Minibinder variants against a PadR-family regulator

The target was a bacterial transcription regulator PadR N-terminal domain-containing protein.

Target sequence: MKDRILRKFFLGFIQVHILHHAKKEPFFGSWMIEELKRHGYSVSAGTLYPILHNMESCGLLKKEDRIVEGKVRKYYSITEKGDEILNEVRKKAYELFNEIKD

Starting binder sequence: SAEEAIEKILQFFADFADNFAGEPLLEYMLSDDEDGDDEDDREARRTRRRFRAAGGDSPDAVAAFLLEDMDPFKQLPRALAFLRRRVD

Predicted complex (target, then binder):
């Protein structure tokens, strides 16, 4: 069965989804949880935050601490490296989806 | 075939995940990093403890663990539609 490849696919998809929104405007984690839920993906904070941390550590996102209602919250935005990666992913995805059209 | 093209798309995004969520994410999941003490940091620490307690030791185990509650067959068409819109 292809369950293992599908789960890895979704891990990659979630990262691309995060990059897409980080490029549009900065967000914090609870917003991204609700955004993914609107698209039908129930992703817990326990799942999302390790992914966000790793993306920041790899240089795809940058984070900024802000105080919101007396608590520190992390905002995430895209980096130049993240934007370059997103563009490369879009190019390759375009090529592969054209094979489906043909 | 359409099935073959879909499989290439799945493999491309799985390989993308390996580049950024393979070994680096595994290392983070196994670590005792000090991330701070807000709610997000506490949630991440709890998740890492659960992963380690479950015996996780590979990138495939990370993906299975983090996404264990998702039904991939039900969600795949939405993910493909989202990606298709983003490639123009």
């Amino acid at each position: 069965m292809k369950d293992r490849i599908l789960r890895k696919f979704f891990l990659g998809f979630i990262q691309v989804h995060i990059l897409h929104h980080a490029k549009k405007e900065p967000f914090f984690g609870s917003w991204m949880i609700e955004e993914l839920k609107r698209h039908g993906y129930s992703v817990s904070a326990g799942t999302l935050y390790p992914i966000l941390h790793n993306m920041e550590s790899c240089g795809l996102l940058k984070k900024e601490d802000r105080i919101v209602e007396g608590k520190v919250r992390k905002y995430y935005s895209i980096t130049e490296k993240g934007d370059e990666i997103l563009n490369e992913v879009r190019k390759k995805a375009y090529e592969l989806f054209n094979e489906i059209k043909d | 075939s359409a099935e073959e093209a879909i499989e290439k798309i799945l493999q491309f995004f799985a390989d993308f995940a390996d580049n950024f969520a393979g070994e680096p994410l595994l290392e983070y999941m196994l670590s005792d990093d000090e991330d701070g003490d807000d709610e997000d940091d506490r949630e991440a620490r709890r998740t890492r403890r659960r992963f380690r307690a479950a015996g996780g030791d590979s990138p495939d185990a990370v993906a299975a663990f983090l996404l264990e509650d998702m039904d991939p067959f039900k969600q795949l068409p939405r993910a493909l539609a989202f990606l298709r819109r983003r490639v123009d």

Nothing here was measured; all structures and effects on binding are computed predictions.

The first round changed binder Glu43, which lay against target Ala45, to Arg. The predicted effect on binding was neutral, and the parent sequence was kept. Arg43 touched the same alanine, suggesting that charge mattered little there.

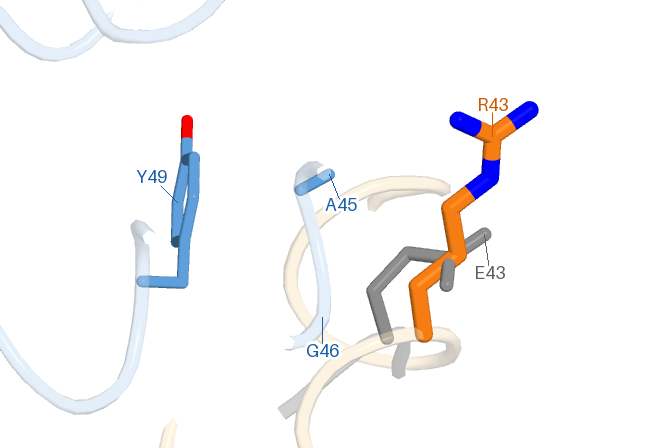
Glu43 to Arg, with the old side chain in gray, the new one in orange, and target Ala45, Gly46 and Tyr49 in blue. Dashes in these pictures mark polar contacts in a single prediction; the description keeps to bonds found in a majority of the models.

Round 2 changed binder Asp40, a third-helix residue hydrogen bonded to target Tyr49, to Glu. In terms of predicted binding this was an improvement, and the variant became the parent sequence. Glu40 still touched Tyr49 and now hydrogen bonded to target His53 and Tyr76, while binder Tyr28 also bonded to His53. The extra methylene probably let the carboxylate reach these partners.

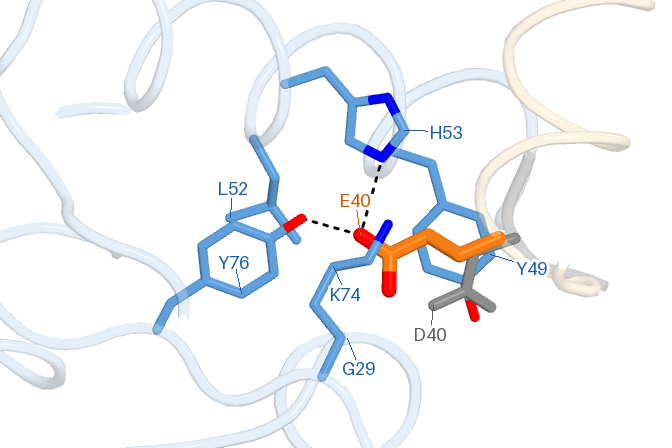
Asp40 to Glu, with target Tyr49, His53 and Tyr76.

Round 3 modeled Phe82 to Trp in the binder's fifth helix, where Phe contacted target Phe13, His17 and His39. It appeared to leave binding unaffected and was not kept. The larger ring also reached target His20, so the site seemed to have room for it.

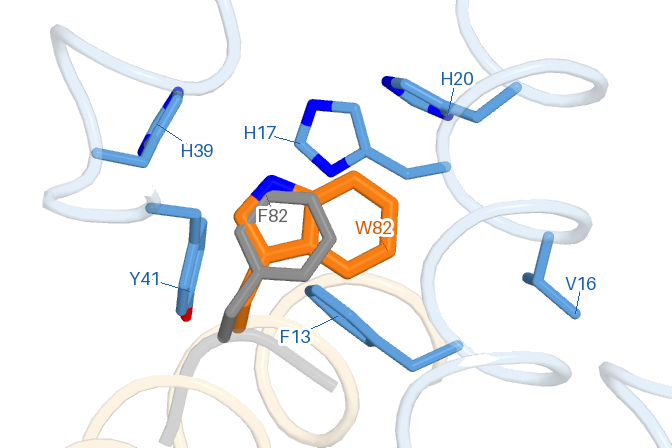
Phe82 to Trp, with target Phe13, His17, His20 and His39.

Round 4 combined binder Gln11 to Met and Leu25 to Trp. Gln11 had grazed target Ile5, and Leu25, in the second helix, had touched target Leu11 and Asn54, its backbone hydrogen bonding to the latter. This form was predicted to grip the target less tightly than the parent sequence. Met11 found no steady partner. Trp25 added target Pro50 and Ile51 but lost the backbone bond, possibly because of its bulk, though neither mutation was tested alone.

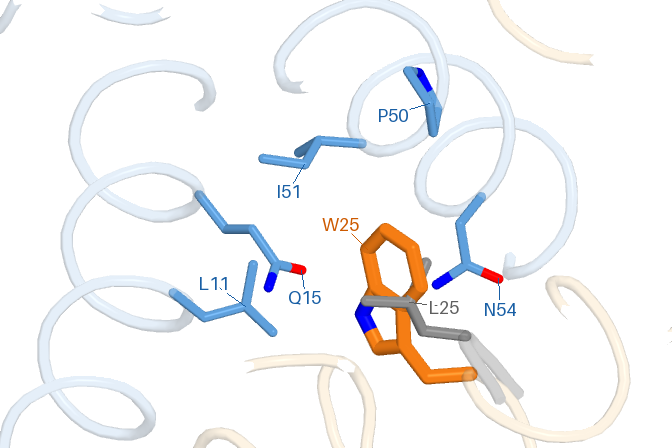
Leu25 to Trp, with target Leu11, Pro50, Ile51 and Asn54.

Round 5 changed the same binder residue, Leu25, to Tyr. The computed effect on binding was negative. Tyr25 reached target Gln15 but, like Trp, gave up the backbone bond to target Asn54. A large aromatic ring may have held the backbone out of position.

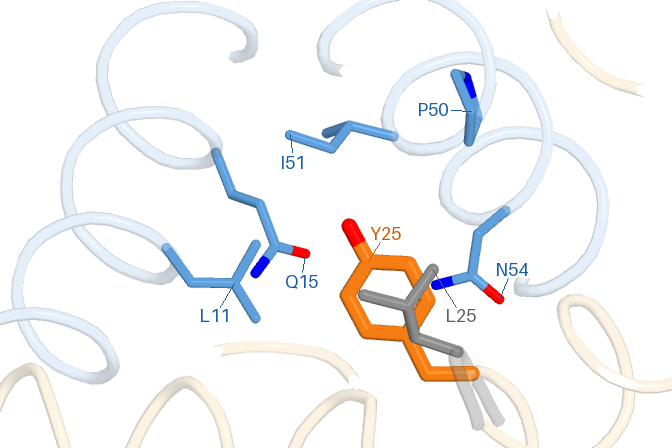
Leu25 to Tyr, with target Leu11, Gln15 and Asn54.

Round 6 paired binder Leu10 to Tyr with Glu40 to Arg. Leu10, in the first helix, had rested on target Leu6 and Phe9, and Glu40 had bonded to target His53 and Tyr76. Predicted binding took a large step backward from the parent sequence. Tyr10 kept only Phe9, and Arg40 only target Tyr49. Arginine cannot accept hydrogen bonds as a carboxylate does, which probably contributed.

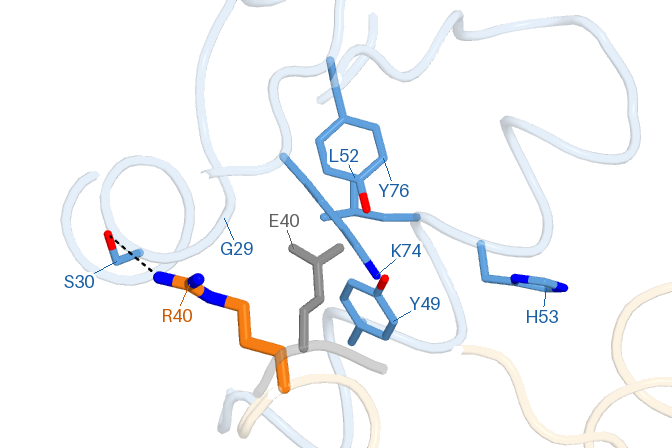
Glu40 to Arg, with target Tyr49, His53, Lys74 and Tyr76.

Round 7 modeled binder Ala14 to Trp, Phe16 to Asn and Val87 to Tyr. On the target, Ala14 had touched Lys8; Phe16 had covered Gly12, Val16, Ile85 and Val89; and Val87 had met Ala93 and Tyr94. The set appeared to impair binding. Trp14 only brushed Lys8, which lost its salt bridge to binder Asp18, and Asn16 made no lasting contact. These losses may have outweighed a new hydrogen bond from Tyr87 to the backbone of target Arg90.

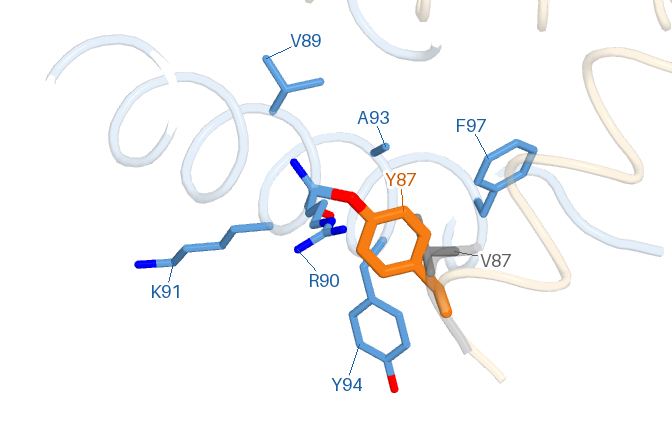
Val87 to Tyr, with target Arg90, Ala93 and Tyr94.

Round 8 changed binder Ala63 to Met, Glu68 to Ala and Leu83 to Pro. Ala63 had sat against target Arg7 and Lys8, Glu68 had grazed Arg7, and Leu83 had nestled among target Phe9, Phe13 and Phe97. This form was expected to hold the target less tightly. Met63 touched target Lys8 and Leu11, while Ala68 and Pro83 had no steady contacts. Proline may have disturbed the fifth helix as well as removing nonpolar packing, but its share was not isolated.

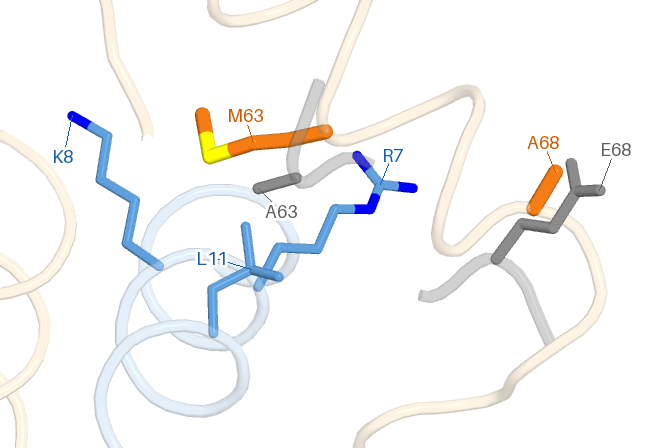
Ala63 to Met and Glu68 to Ala, with target Arg7, Lys8 and Leu11.

Round 9 changed binder Phe16, on the nonpolar patch around target Val16 and Val89, to Leu. The predicted effect on binding was neutral, and the parent sequence stood. Leu16 retained only Val89, but binder Phe13 and Phe20 picked up contacts that may have compensated.

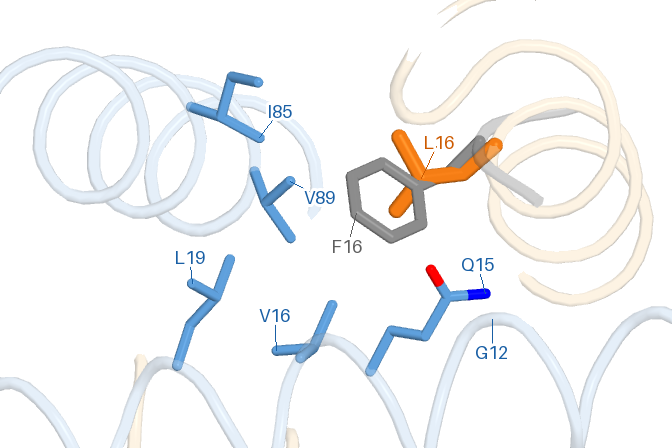
Phe16 to Leu, with target Gly12, Val16, Ile85 and Val89.

Round 10 combined binder Phe16 to Val, Glu40 to Tyr and Ala79 to Val. The first two had the contacts described above, and Ala79 had touched target Phe9, Phe10, Phe13 and Tyr41. In modeled binding, this was a large step backward. Val79 kept those neighbors, but binder Val16 hardly reached its patch. Tyr40 bonded to the backbone of target Gly29 instead of target His53 and Tyr76, a likely part of the cost.

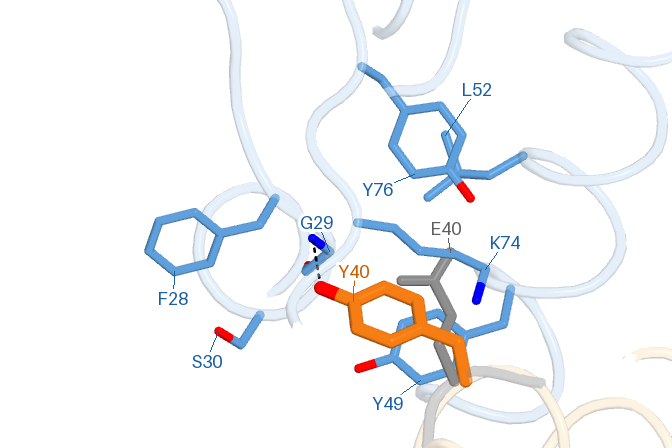
Glu40 to Tyr, with target Gly29, Tyr49 and Lys74.

Round 11 modeled binder Glu43 to Met. In the parent sequence, Glu43 touched target Ala45, Gly46 and Tyr49 and hydrogen bonded to the Gly46 backbone. The mutation appeared to leave binding unchanged and was not kept. Met43 retained Ala45 and Tyr49 without that bond, again suggesting a tolerant position.

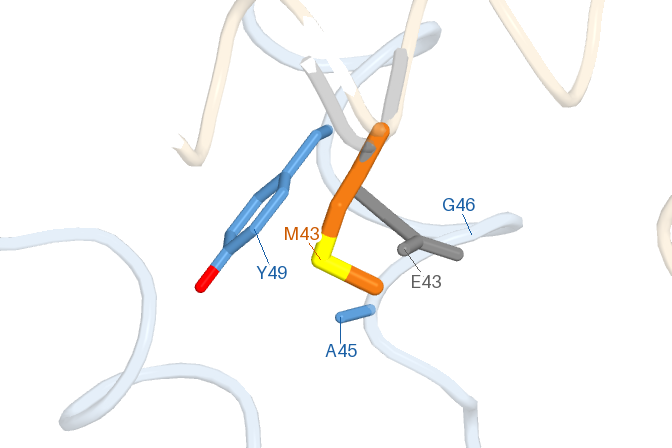
Glu43 to Met, with target Ala45, Gly46 and Tyr49.

Round 12 changed binder Leu83 to Ile and Arg86 to Leu. Leu83 had contacted the target's phenylalanine cluster, and Arg86 had hydrogen bonded to target His20. This form was predicted to grip about as tightly as the parent sequence, which stayed. Ile83 kept the cluster, while Leu86 lay against His20 and bonded through its backbone to target Arg90. Nonpolar packing seemed sufficient at both sites.

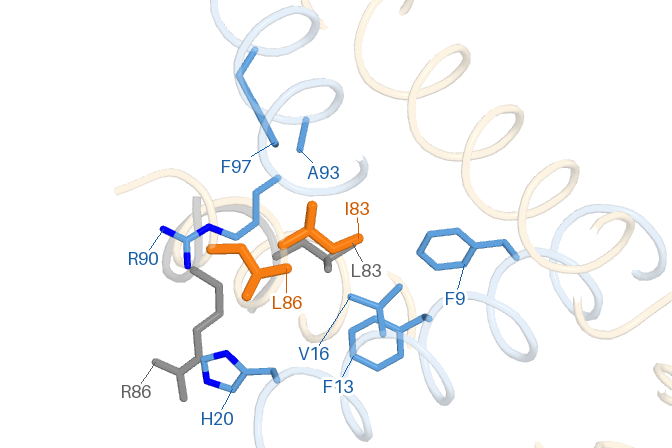
Leu83 to Ile and Arg86 to Leu, with target Phe9, Phe13, His20, Arg90 and Phe97.

Round 13 changed binder Glu40 to Asn and Asp60 to Ile. Glu40 had bridged target His53 and Tyr76, and Asp60, in the fourth helix, had formed salt bridges with target Arg4 and Lys8. The computed effect on binding was strongly negative. Asn40 bonded only to target Tyr49, as the similarly short Asp had, and Ile60 touched the basic residues without pairing their charges. Either loss, or both, could explain the result.

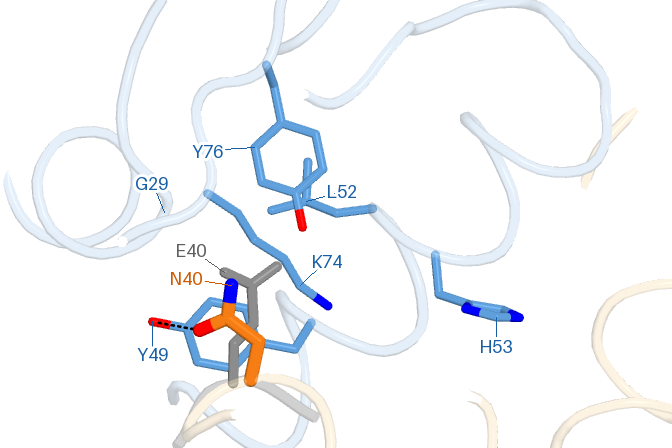
Glu40 to Asn, with target Tyr49, His53 and Tyr76.

Round 14 combined binder Leu10 to Ser, Phe13 to Ile and Phe82 to Trp. Leu10 had touched target Leu6 and Phe9, Phe13 had met target Phe9, Val16 and Val89, and Phe82 had sat by target His17. Predicted binding improved on the parent sequence, and all three mutations were carried forward. Ser10 only skimmed target Met1, Ile13 contacted target Met1, Leu6 and Phe9, and Trp82 met target Phe13, His17 and His20. Contacts also shifted along the binder's first helix, with Lys8 moving from target Leu96 to Ile100 and Phe16 gaining target Phe9. The smaller side chains may have let that helix settle differently.

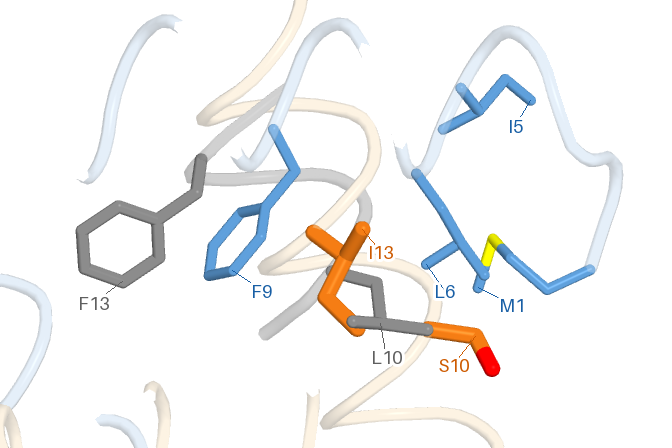
Phe13 to Ile and Leu10 to Ser, with the old binder laid onto the new pose, beside target Met1, Leu6 and Phe9.

Round 15 modeled binder Ala2 to Ser and Asn19 to Arg, at first-helix positions with no steady target contact. The pair appeared to enhance binding and entered the parent sequence. Ser2 still had no partner, whereas Arg19 formed a salt bridge with target Glu88. That bridge is a plausible explanation, although the mutations were not separated.

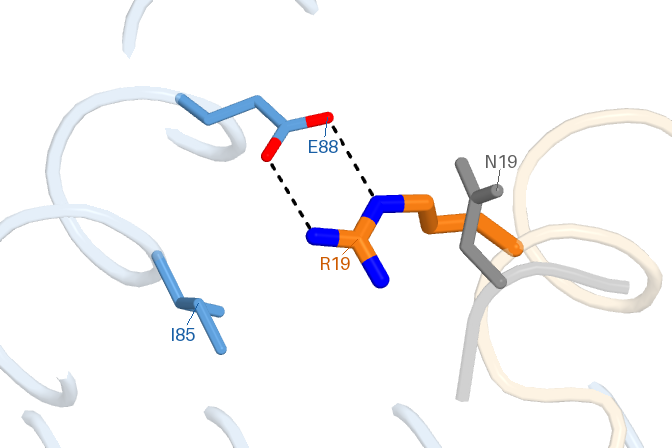
Asn19 to Arg, with target Ile85 and Glu88.

Round 16 changed binder Ile13 to Phe and Phe73 to Glu. Both had touched target Leu6, and Ile13 also target Phe9. This form was predicted to grip less tightly. Glu73 left Leu6, a poor partner for a charged group, while binder Phe13 reached back to target Val16 and Val89. Either change may have contributed.

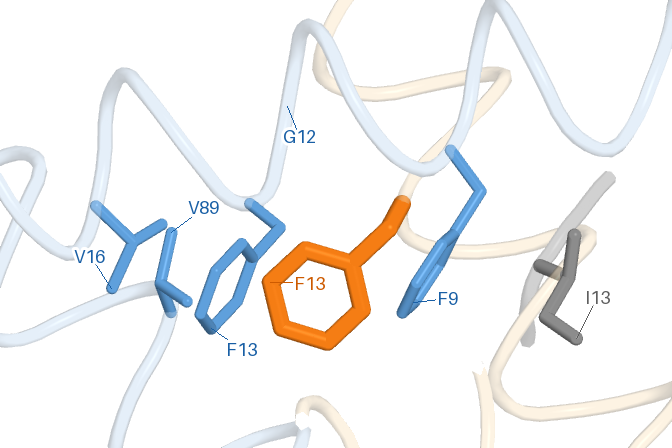
Ile13 to Phe, with the old binder laid onto the new pose, beside target Phe9, Val16 and Val89.

Round 17 changed only binder Ile13, beside target Leu6 and Phe9, to Phe. The predicted effect on binding was negative. The ring kept Phe9 but traded Leu6 for target Val16, Val89 and Ala93, and binder Lys8 and Ile9 lost target Ile100. This suggested that the larger residue pushed the first helix toward its earlier placement.

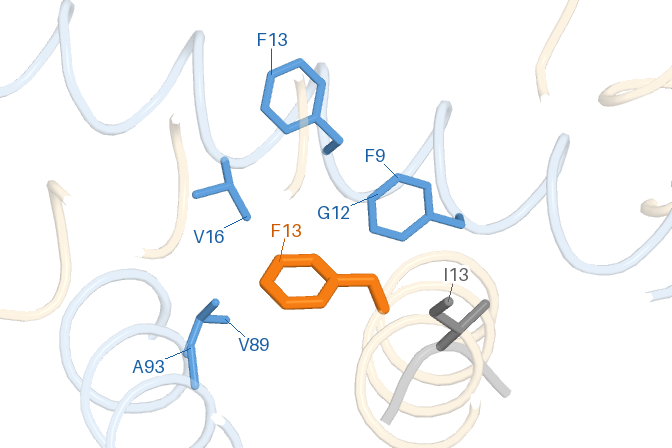
Ile13 to Phe, with the old binder laid onto the new pose, beside target Phe9, Val16, Val89 and Ala93.

The best design was the round 15 variant, predicted to bind far better than the start. It carried Ala2 to Ser, Leu10 to Ser, Phe13 to Ile, Asn19 to Arg, Asp40 to Glu and Phe82 to Trp.

Final binder sequence: SSEEAIEKISQFIADFADRFAGEPLLEYMLSDDEDGDDEEDREARRTRRRFRAAGGDSPDAVAAFLLEDMDPFKQLPRALAWLRRRVD

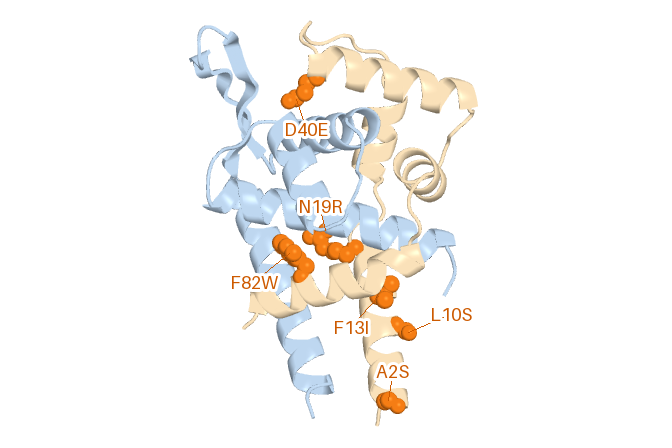
The final complex, with the target in pale blue, the binder in pale orange, and side chains that differ from the start as orange spheres.

The predictions favored Glu at binder position 40, an acceptor long enough to reach target His53 and Tyr76; every variant that replaced it fared far worse, though each carried other mutations. In the binder's first helix they favored Ile over Phe at 13, at least alongside Ser10, and were consistent with Phe or Leu at 16 and with Arg at 19 facing target Glu88. The modeled interface also rested on binder Asp60 opposite target Arg4 and Lys8, and on nonpolar residues at binder positions 79, 82 and 83 against the target's aromatic surface. Binder position 43 tolerated Glu, Arg or Met, and 82 either Phe or Trp. The predictions disfavored large aromatics at binder position 25 and, on the weaker evidence of combined mutations, proline at 83, polar residues at 16 or 73, and loss of the acid at 60.